Mutating a minibinder against RadC

The target was the bacterial DNA repair protein RadC.

Target sequence: MLRARFQRGKKLDCSADAKDYVILTLGDRDHEAFACLFLDTRHRVIRCDLMATGSLAEAQVYPREVVKRALLYNAAAVIFAHNHPSGVAEPSKGDKALTDRLASALQLIDVQVLDHLVVGGDETVSFADRGML

Starting binder: SEEVLRQAQYYKGLFPDMTVSEDELDTALRRFDGKSLAQTEAFFSKIFNSDLLEDEVKGLAGIYYLRYLRRRNA

Modelled complex:
Amino acid sequence: MLRARFQRGKKLDCSADAKDYVILTLGDRDHEAFACLFLDTRHRVIRCDLMATGSLAEAQVYPREVVKRALLYNAAAVIFAHNHPSGVAEPSKGDKALTDRLASALQLIDVQVLDHLVVGGDETVSFADRGML
Amino acid sequence: SEEVLRQAQYYKGLFPDMTVSEDELDTALRRFDGKSLAQTEAFFSKIFNSDLLEDEVKGLAGIYYLRYLRRRNA
Repeated sequence: MLRARFQRGKKLDCSADAKDYVILTLGDRDHEAFACLFLDTRHRVIRCDLMATGSLAEAQVYPREVVKRALLYNAAAVIFAHNHPSGVAEPSKGDKALTDRLASALQLIDVQVLDHLVVGGDETVSFADRGML
Repeated sequence: SEEVLRQAQYYKGLFPDMTVSEDELDTALRRFDGKSLAQTEAFFSKIFNSDLLEDEVKGLAGIYYLRYLRRRNA
């Protein structure tokens, strides 16, 4: 079962494993959702938390909550993921701006942002692959 | 150091209802396994002195630092 592959202690080797997980978790949603994959020093998944649902234009993802959870979980790294119900996986300027704000806050606690994955239907776009990190 | 301790007490005191379970504290403090006191205090000093991090985050850090010291002195 794919969920079992990403339980605590499962290492995410590369973007392919993360993309598969994100598609299965976010791909069928009717509304936008933003999730954080919190990873340990060996890049194993500690938790996948749904941080916000609804329009990202409303700025419902708060850096303080992401930072608090990263501290609480003793995360070494994070991967962000969200979906566009439209089916278009193209990142927006707002997505980039949010990613930059979160990365700046997480850097202060020595937590690396490895990627931000945008899901649109069966498509996934990686910020890392696009050089947007 | 005395300054990091003062900051931890101050920020923790701003959030008297904030609690962290023992399991969560144990997990969080493993970050400092193998680190010197100086390295650990540099981490907390960076948080307490940040202009980017909100007081609630600093309050959580205060709880962690005070527990770290208690364990170190035991």

All structures and effects on binding described here came from computation rather than measurement.

1. E24G removed the side chain of Glu24, in the binder's second helix, which rested against target Leu72. Predicted affinity decreased, and the starting sequence remained the working design. The variant could not be placed reliably on RadC. Glycine offers no side chain for packing and tends to loosen helices, either of which could have mattered.

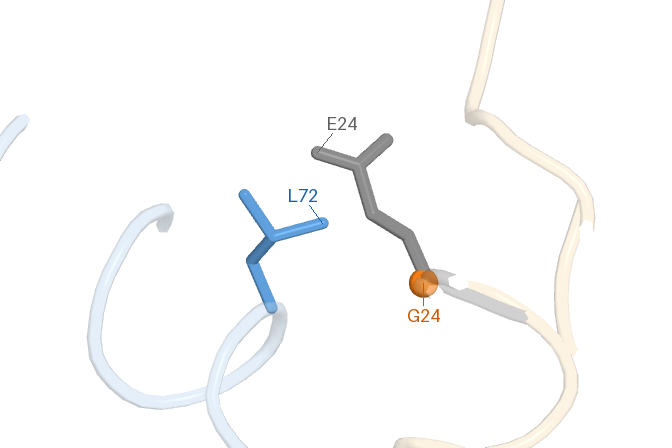
E24G laid onto the earlier pose, with the old side chain in gray, the new residue in orange and target Leu72 in blue. Each close-up shows one of several predicted models, with close polar atoms joined by dashes; the discussion ignores those that don't recur across predictions.

2. E24W and I47Y put aromatics in place of Glu24, beside target Leu72, and third-helix Ile47, which contacted target Ile109. The pair ranked lower and was dropped. No dependable binding mode emerged. The rings may have been too bulky for these sites, although their separate effects were unknown.

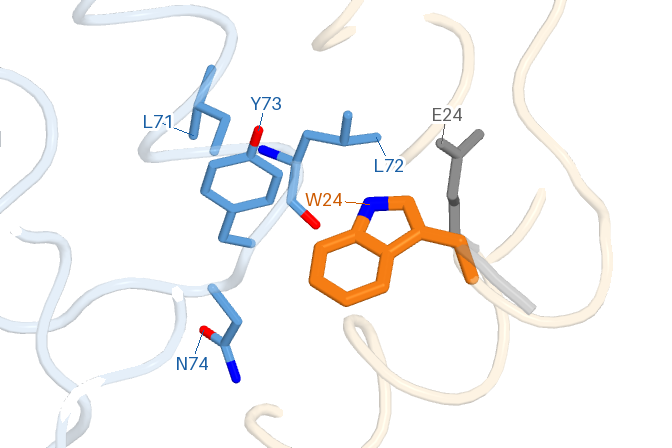
E24W superimposed on the earlier pose, near target Leu71, Leu72, Tyr73 and Asn74.

3. A28I and L60F enlarged two nonpolar residues. Ala28, in the second helix, only grazed target Leu71, Leu72 and Asn74, while Leu60, in the fourth, lay against target Lys68 and Leu71. The variant was expected to be a weaker binder and was set aside. Its placement was uncertain, but both positions bordered target Leu71, so crowding there was plausible.

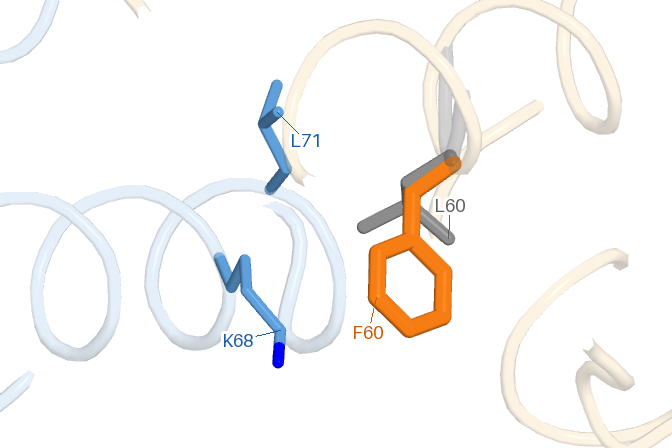
L60F overlaid on the earlier pose, with target Lys68 and Leu71.

4. L52V and L60A shortened two binder leucines: Leu52, in a loop against target Leu108, and Leu60, against target Lys68 and Leu71. Predicted binding was reduced, so both leucines stayed. There was no convincing arrangement of the complex to inspect. One or both shorter side chains may have failed to reach the target surface.

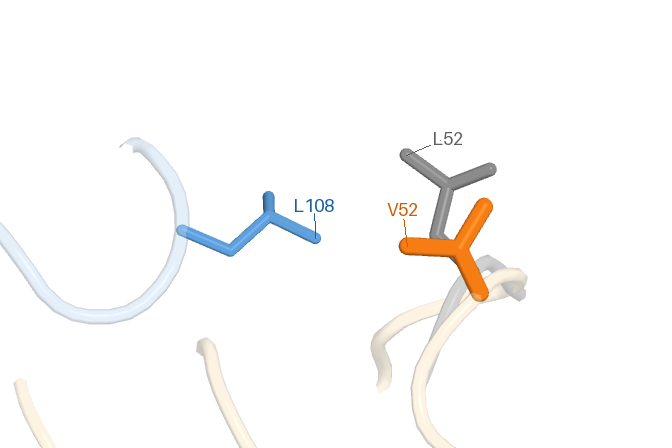
L52V placed on the earlier pose, beside target Leu108.

5. E56W replaced a fourth-helix glutamate that leaned on target Lys68 and formed a salt bridge with it, while sitting near the like charge of target Glu65. The mutation was predicted to be harmful and was not kept. The binder's position became unclear. Losing the attraction to lysine, or adding a large ring, probably outweighed any relief from repulsion.

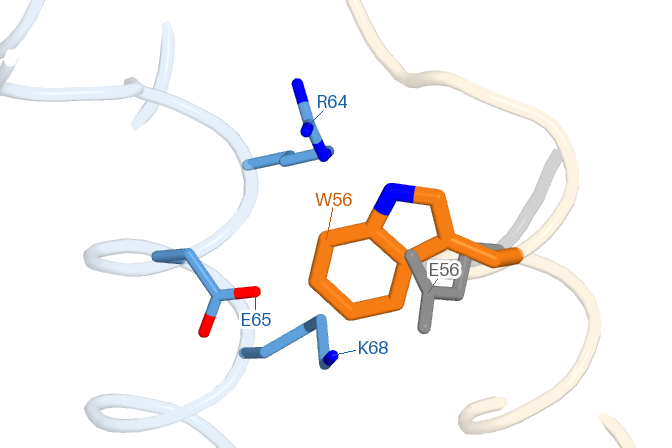
E56W laid onto the earlier pose, among target Arg64, Glu65 and Lys68.

6. E24D and K46R each preserved a charge. Glu24 touched target Leu72, while third-helix Lys46 packed against target Leu108, hydrogen-bonded to its backbone and formed a salt bridge with target Asp110. Predicted affinity increased, and both mutations entered the working design. The new residues kept those contacts. Elsewhere, binder Glu56 gained a salt bridge to target Arg64, binder Arg31 lost its hydrogen bond to target Asn74, and binder Leu60 came away from target Leu71. The added ion pair or arginine's broader hydrogen-bonding group may have helped, but neither mutation could be credited alone.

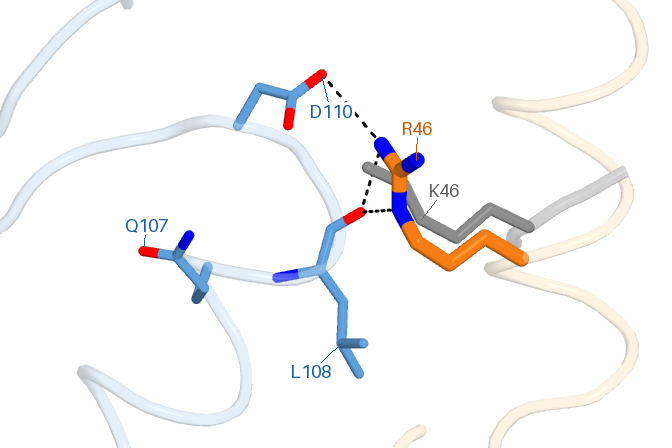
K46R with target Gln107, Leu108 and Asp110.

7. R31L changed a second-helix arginine that, in the working design, lay against target Asn74 and hydrogen-bonded to the backbone of target Ala70. The variant ranked far lower and was discarded. It had no well-defined position on RadC. Arginine can donate hydrogen bonds to the exposed carbonyls at the end of a target helix, and leucine's inability to do so was a likely cause.

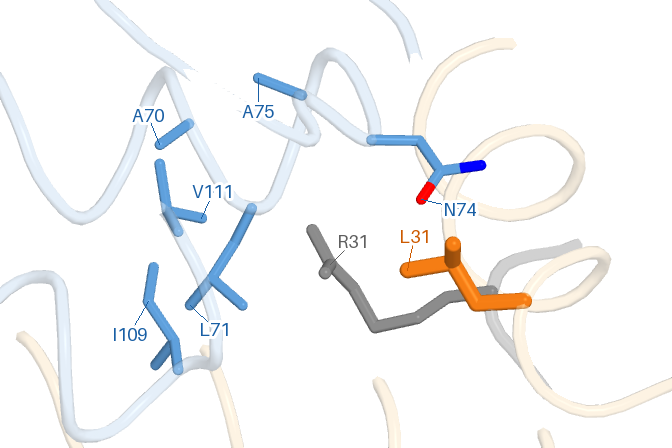
R31L on the earlier pose, with target Ala70, Leu71, Asn74, Ala75, Ile109 and Val111.

8. S50A took the hydroxyl off a loop serine that only brushed target Leu108. Predicted binding was greatly improved, and the mutation was carried forward. Ala50 now packed against that leucine, and binder Leu60 regained contact with target Leu71. A methyl group probably suited this greasy surface better than a hydroxyl, which is costly to bury without a hydrogen-bonding partner.

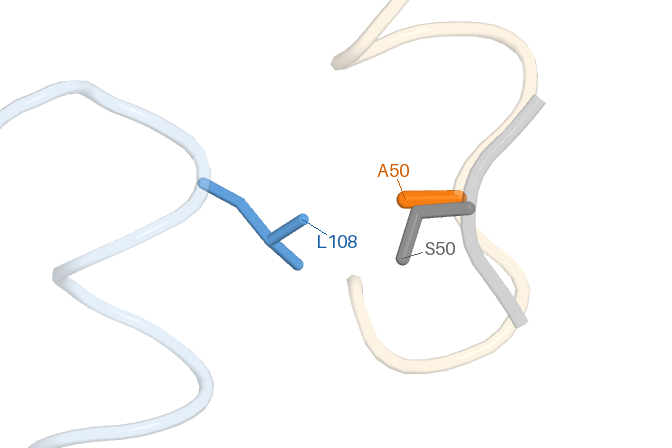
S50A next to target Leu108.

9. R31F and E56N neutralized two charged positions. Arg31 then touched target Asn74 and hydrogen-bonded to the backbones of target Ala75 and Ile109, while Glu56 formed salt bridges with target Arg64 and Lys68. Predicted affinity decreased sharply, and neither mutation was retained. The binder docked differently, with Phe31 against target Ile23 and Asp122, and Asn56 hydrogen-bonded to the backbone of target Ile46. Removing these polar anchors together may have left too little to hold the original orientation.

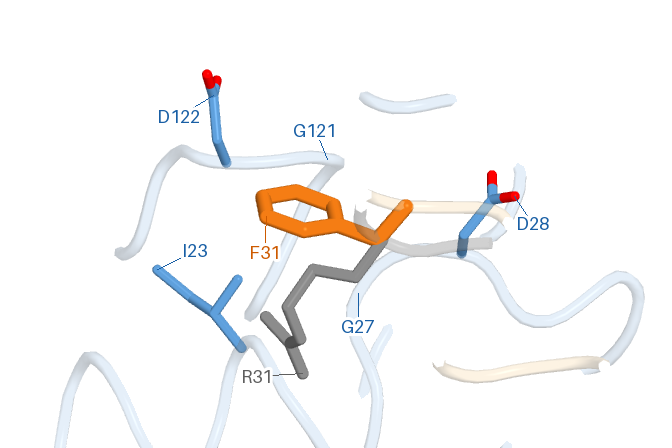
R31F with the old binder laid onto the new pose, near target Ile23, Gly27, Asp28, Gly121 and Asp122.

10. T27E introduced an acid at second-helix Thr27, which sat against target Tyr73 and made a backbone hydrogen bond with target Asn74. This was predicted to be very harmful, so threonine stayed. Glu27 kept the hydrogen bond but lost the tyrosine contact. Binder Phe43 and Ala50 also separated from target Leu71 and Leu108, respectively, although binder Arg31 recovered its hydrogen bond to target Asn74. The longer, charged side chain may have disturbed packing well beyond its own site.

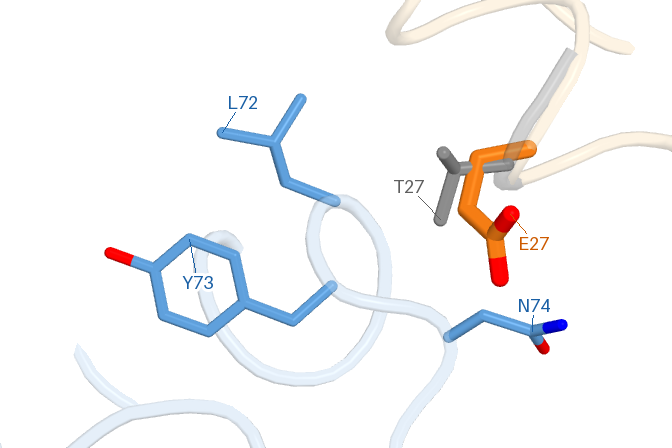
T27E alongside target Leu72, Tyr73 and Asn74.

11. E54D shortened a loop glutamate that lay along target Arg64 and formed a salt bridge with it. The result was expected to be a much weaker binder and was rejected. No trustworthy model of the complex was obtained. Since the charge was preserved, reach and geometry probably mattered: aspartate, one methylene shorter, may have been unable to engage the arginine as well.

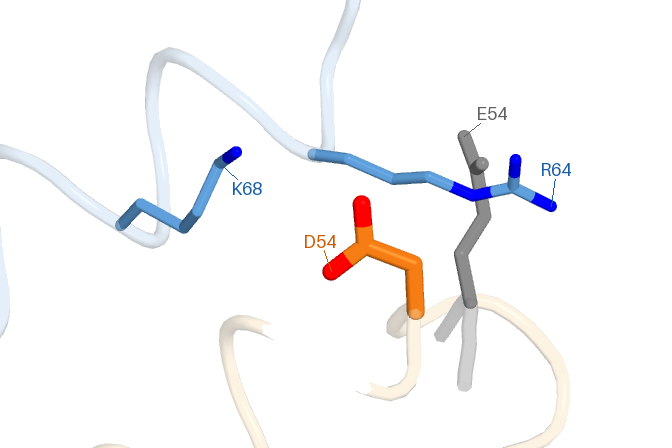
E54D with target Arg64 and Lys68.

12. T27I put a larger, nonpolar branched residue in place of Thr27, the neighbor of target Tyr73 and Asn74. Predicted binding was strongly reduced, and the working design stood. Ile27 retained the tyrosine packing but lost the backbone hydrogen bond, the reverse of glutamate. Together, these variants suggested that compact, polar threonine fitted this spot better than larger residues.

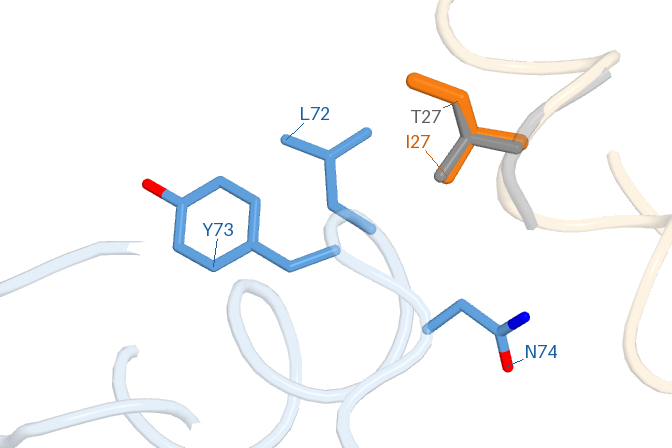
T27I beside target Leu72, Tyr73 and Asn74.

13. D24Y exchanged Asp24, which contacted target Leu72, for an aromatic residue. It ranked much lower and was not adopted. Its binding mode was unresolved. Given the earlier glycine and tryptophan variants, the position seemed to prefer an acid of modest size, although tryptophan was never tried alone and no salt bridge explained the preference.

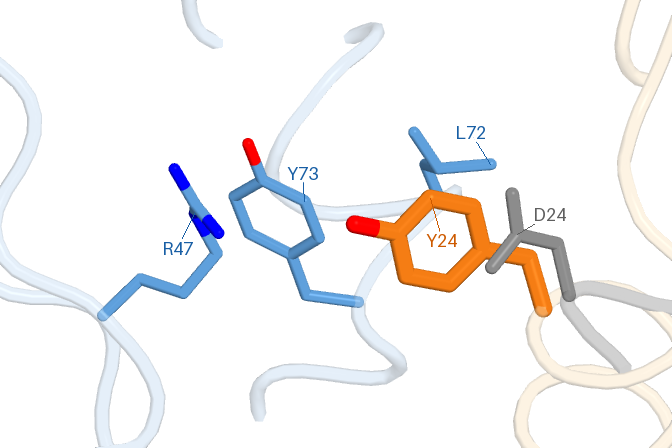
D24Y near target Arg47, Leu72 and Tyr73.

14. D23E lengthened a second-helix aspartate that had no persistent contact with RadC. Predicted binding was essentially unchanged, and the working design kept Asp23. The glutamate found no lasting partner either, so swapping one acid for another here probably made little difference to the interface.

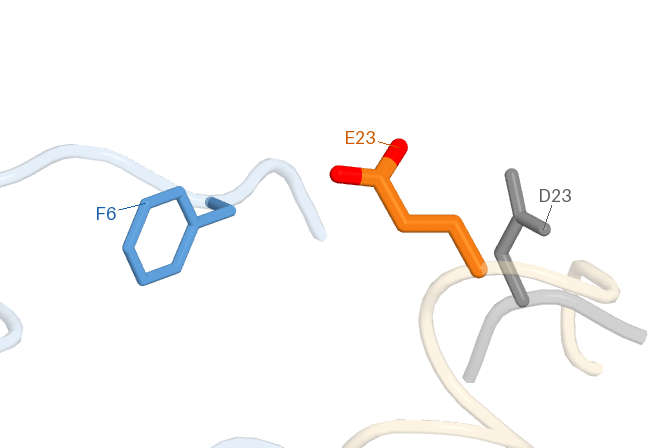
D23E with target Phe6.

15. L25A trimmed a second-helix leucine that also lacked any consistent target contact. The mutation was predicted to be helpful and joined the working design. Ala25 likewise stayed off the target, while binder Leu60 and Tyr64 lost their packing against target Leu71. These contacts did not explain the gain, which might have come from a change in how the binder's helices settled together.

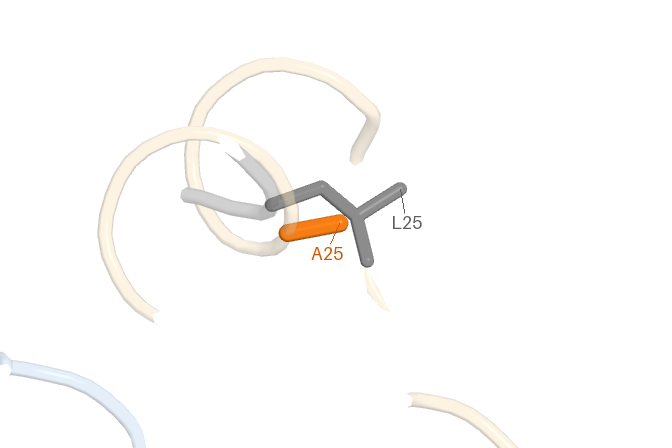
L25A, with no target residue near enough to be drawn.

16. R46Y replaced the third-helix arginine that packed against target Leu108, hydrogen-bonded to its backbone and paired with target Asp110. Predicted affinity decreased steeply, so Arg46 remained. The variant could not be positioned with any certainty. Tyrosine lacks the flexible, positively charged side chain shared by lysine and arginine, which probably allowed both to engage the backbone and the acid at once.

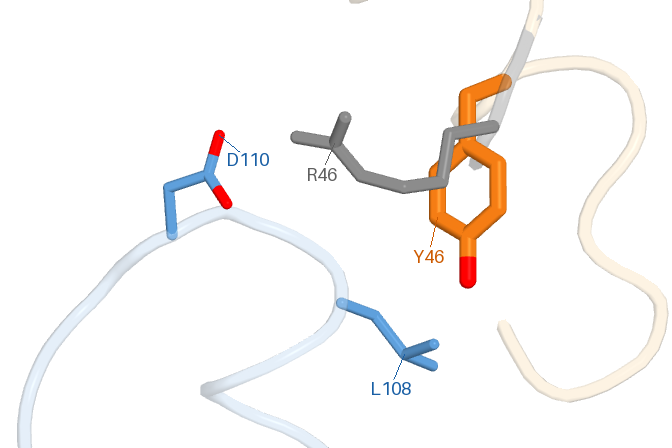
R46Y beside target Leu108 and Asp110.

17. Y64L substituted leucine for a fourth-helix tyrosine that by then only skimmed target Leu71 and Leu72. The variant ranked higher and became the working design. Leu64 made no stable target contact itself. However, binder Arg31 and Leu60 both gained packing against target Leu71, and Arg31 hydrogen-bonded to its backbone, while binder Asp24 left target Leu72. Removing the ring may have let neighboring side chains settle closer to the target helix.

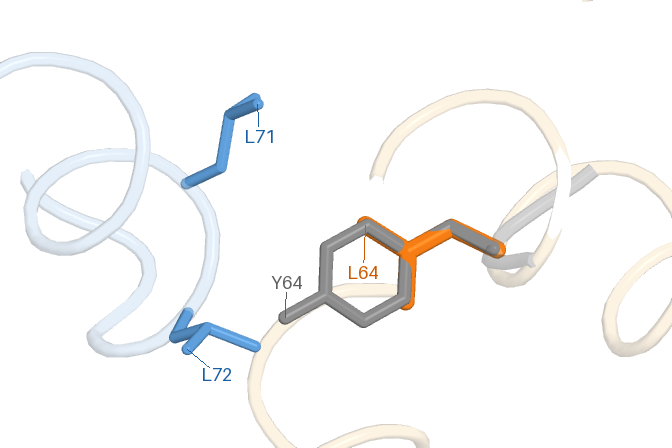
Y64L with target Leu71 and Leu72.

The best design overall came from trial 17 and carried E24D, L25A, K46R, S50A and Y64L. It ranked far higher than the starting binder, and its interface was predicted with confidence.

Final sequence: SEEVLRQAQYYKGLFPDMTVSEDDADTALRRFDGKSLAQTEAFFSRIFNADLLEDEVKGLAGILYLRYLRRRNA

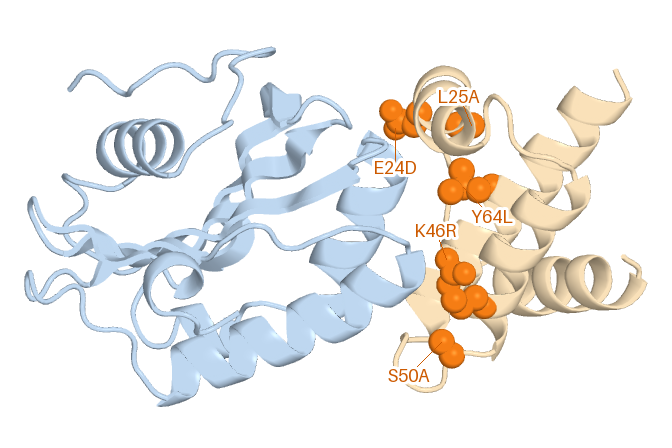
The whole final complex, with RadC in pale blue, the binder in pale orange and side chains that differ from the start as orange spheres.

Taken together, the predictions favored a closely fitted nonpolar center. Binder Phe43 and Ile47 met target Ile109, with Phe43 also reaching target Leu71. The binder's loop residues Ala50, Leu52 and Leu53 gathered around target Leu108, and alanine in place of serine at position 50 gave the clearest single predicted gain. Along the other target helix, binder Val57 covered target Arg64 and Val67, binder Leu60 covered target Lys68, Leu71 and Leu72, and binder Ala28 touched target Leu72. A compact threonine was preferred at binder position 27, against target Tyr73.

Around that center, the predictions favored long, charged side chains. Position 31 called for arginine, which finished hydrogen-bonded to the backbones of target Ala70, Leu71 and Ala75. Position 46 suited a positive residue facing target Asp110, and positions 54 and 56 suited glutamates, both pairing with target Arg64 and the latter also with target Lys68. At the margins, the preferred binder residues were an acid at 24, alanine at 25 and leucine at 64.

The changes predicted to be worth avoiding were aromatics at binder positions 24, 46 and 56, glycine at 24, nonpolar replacements for Arg31, larger residues at 27 and a shorter acid at 54. Resizing Ala28, Ile47, Leu52 or Leu60 was also disfavored, although that evidence came only from paired mutations.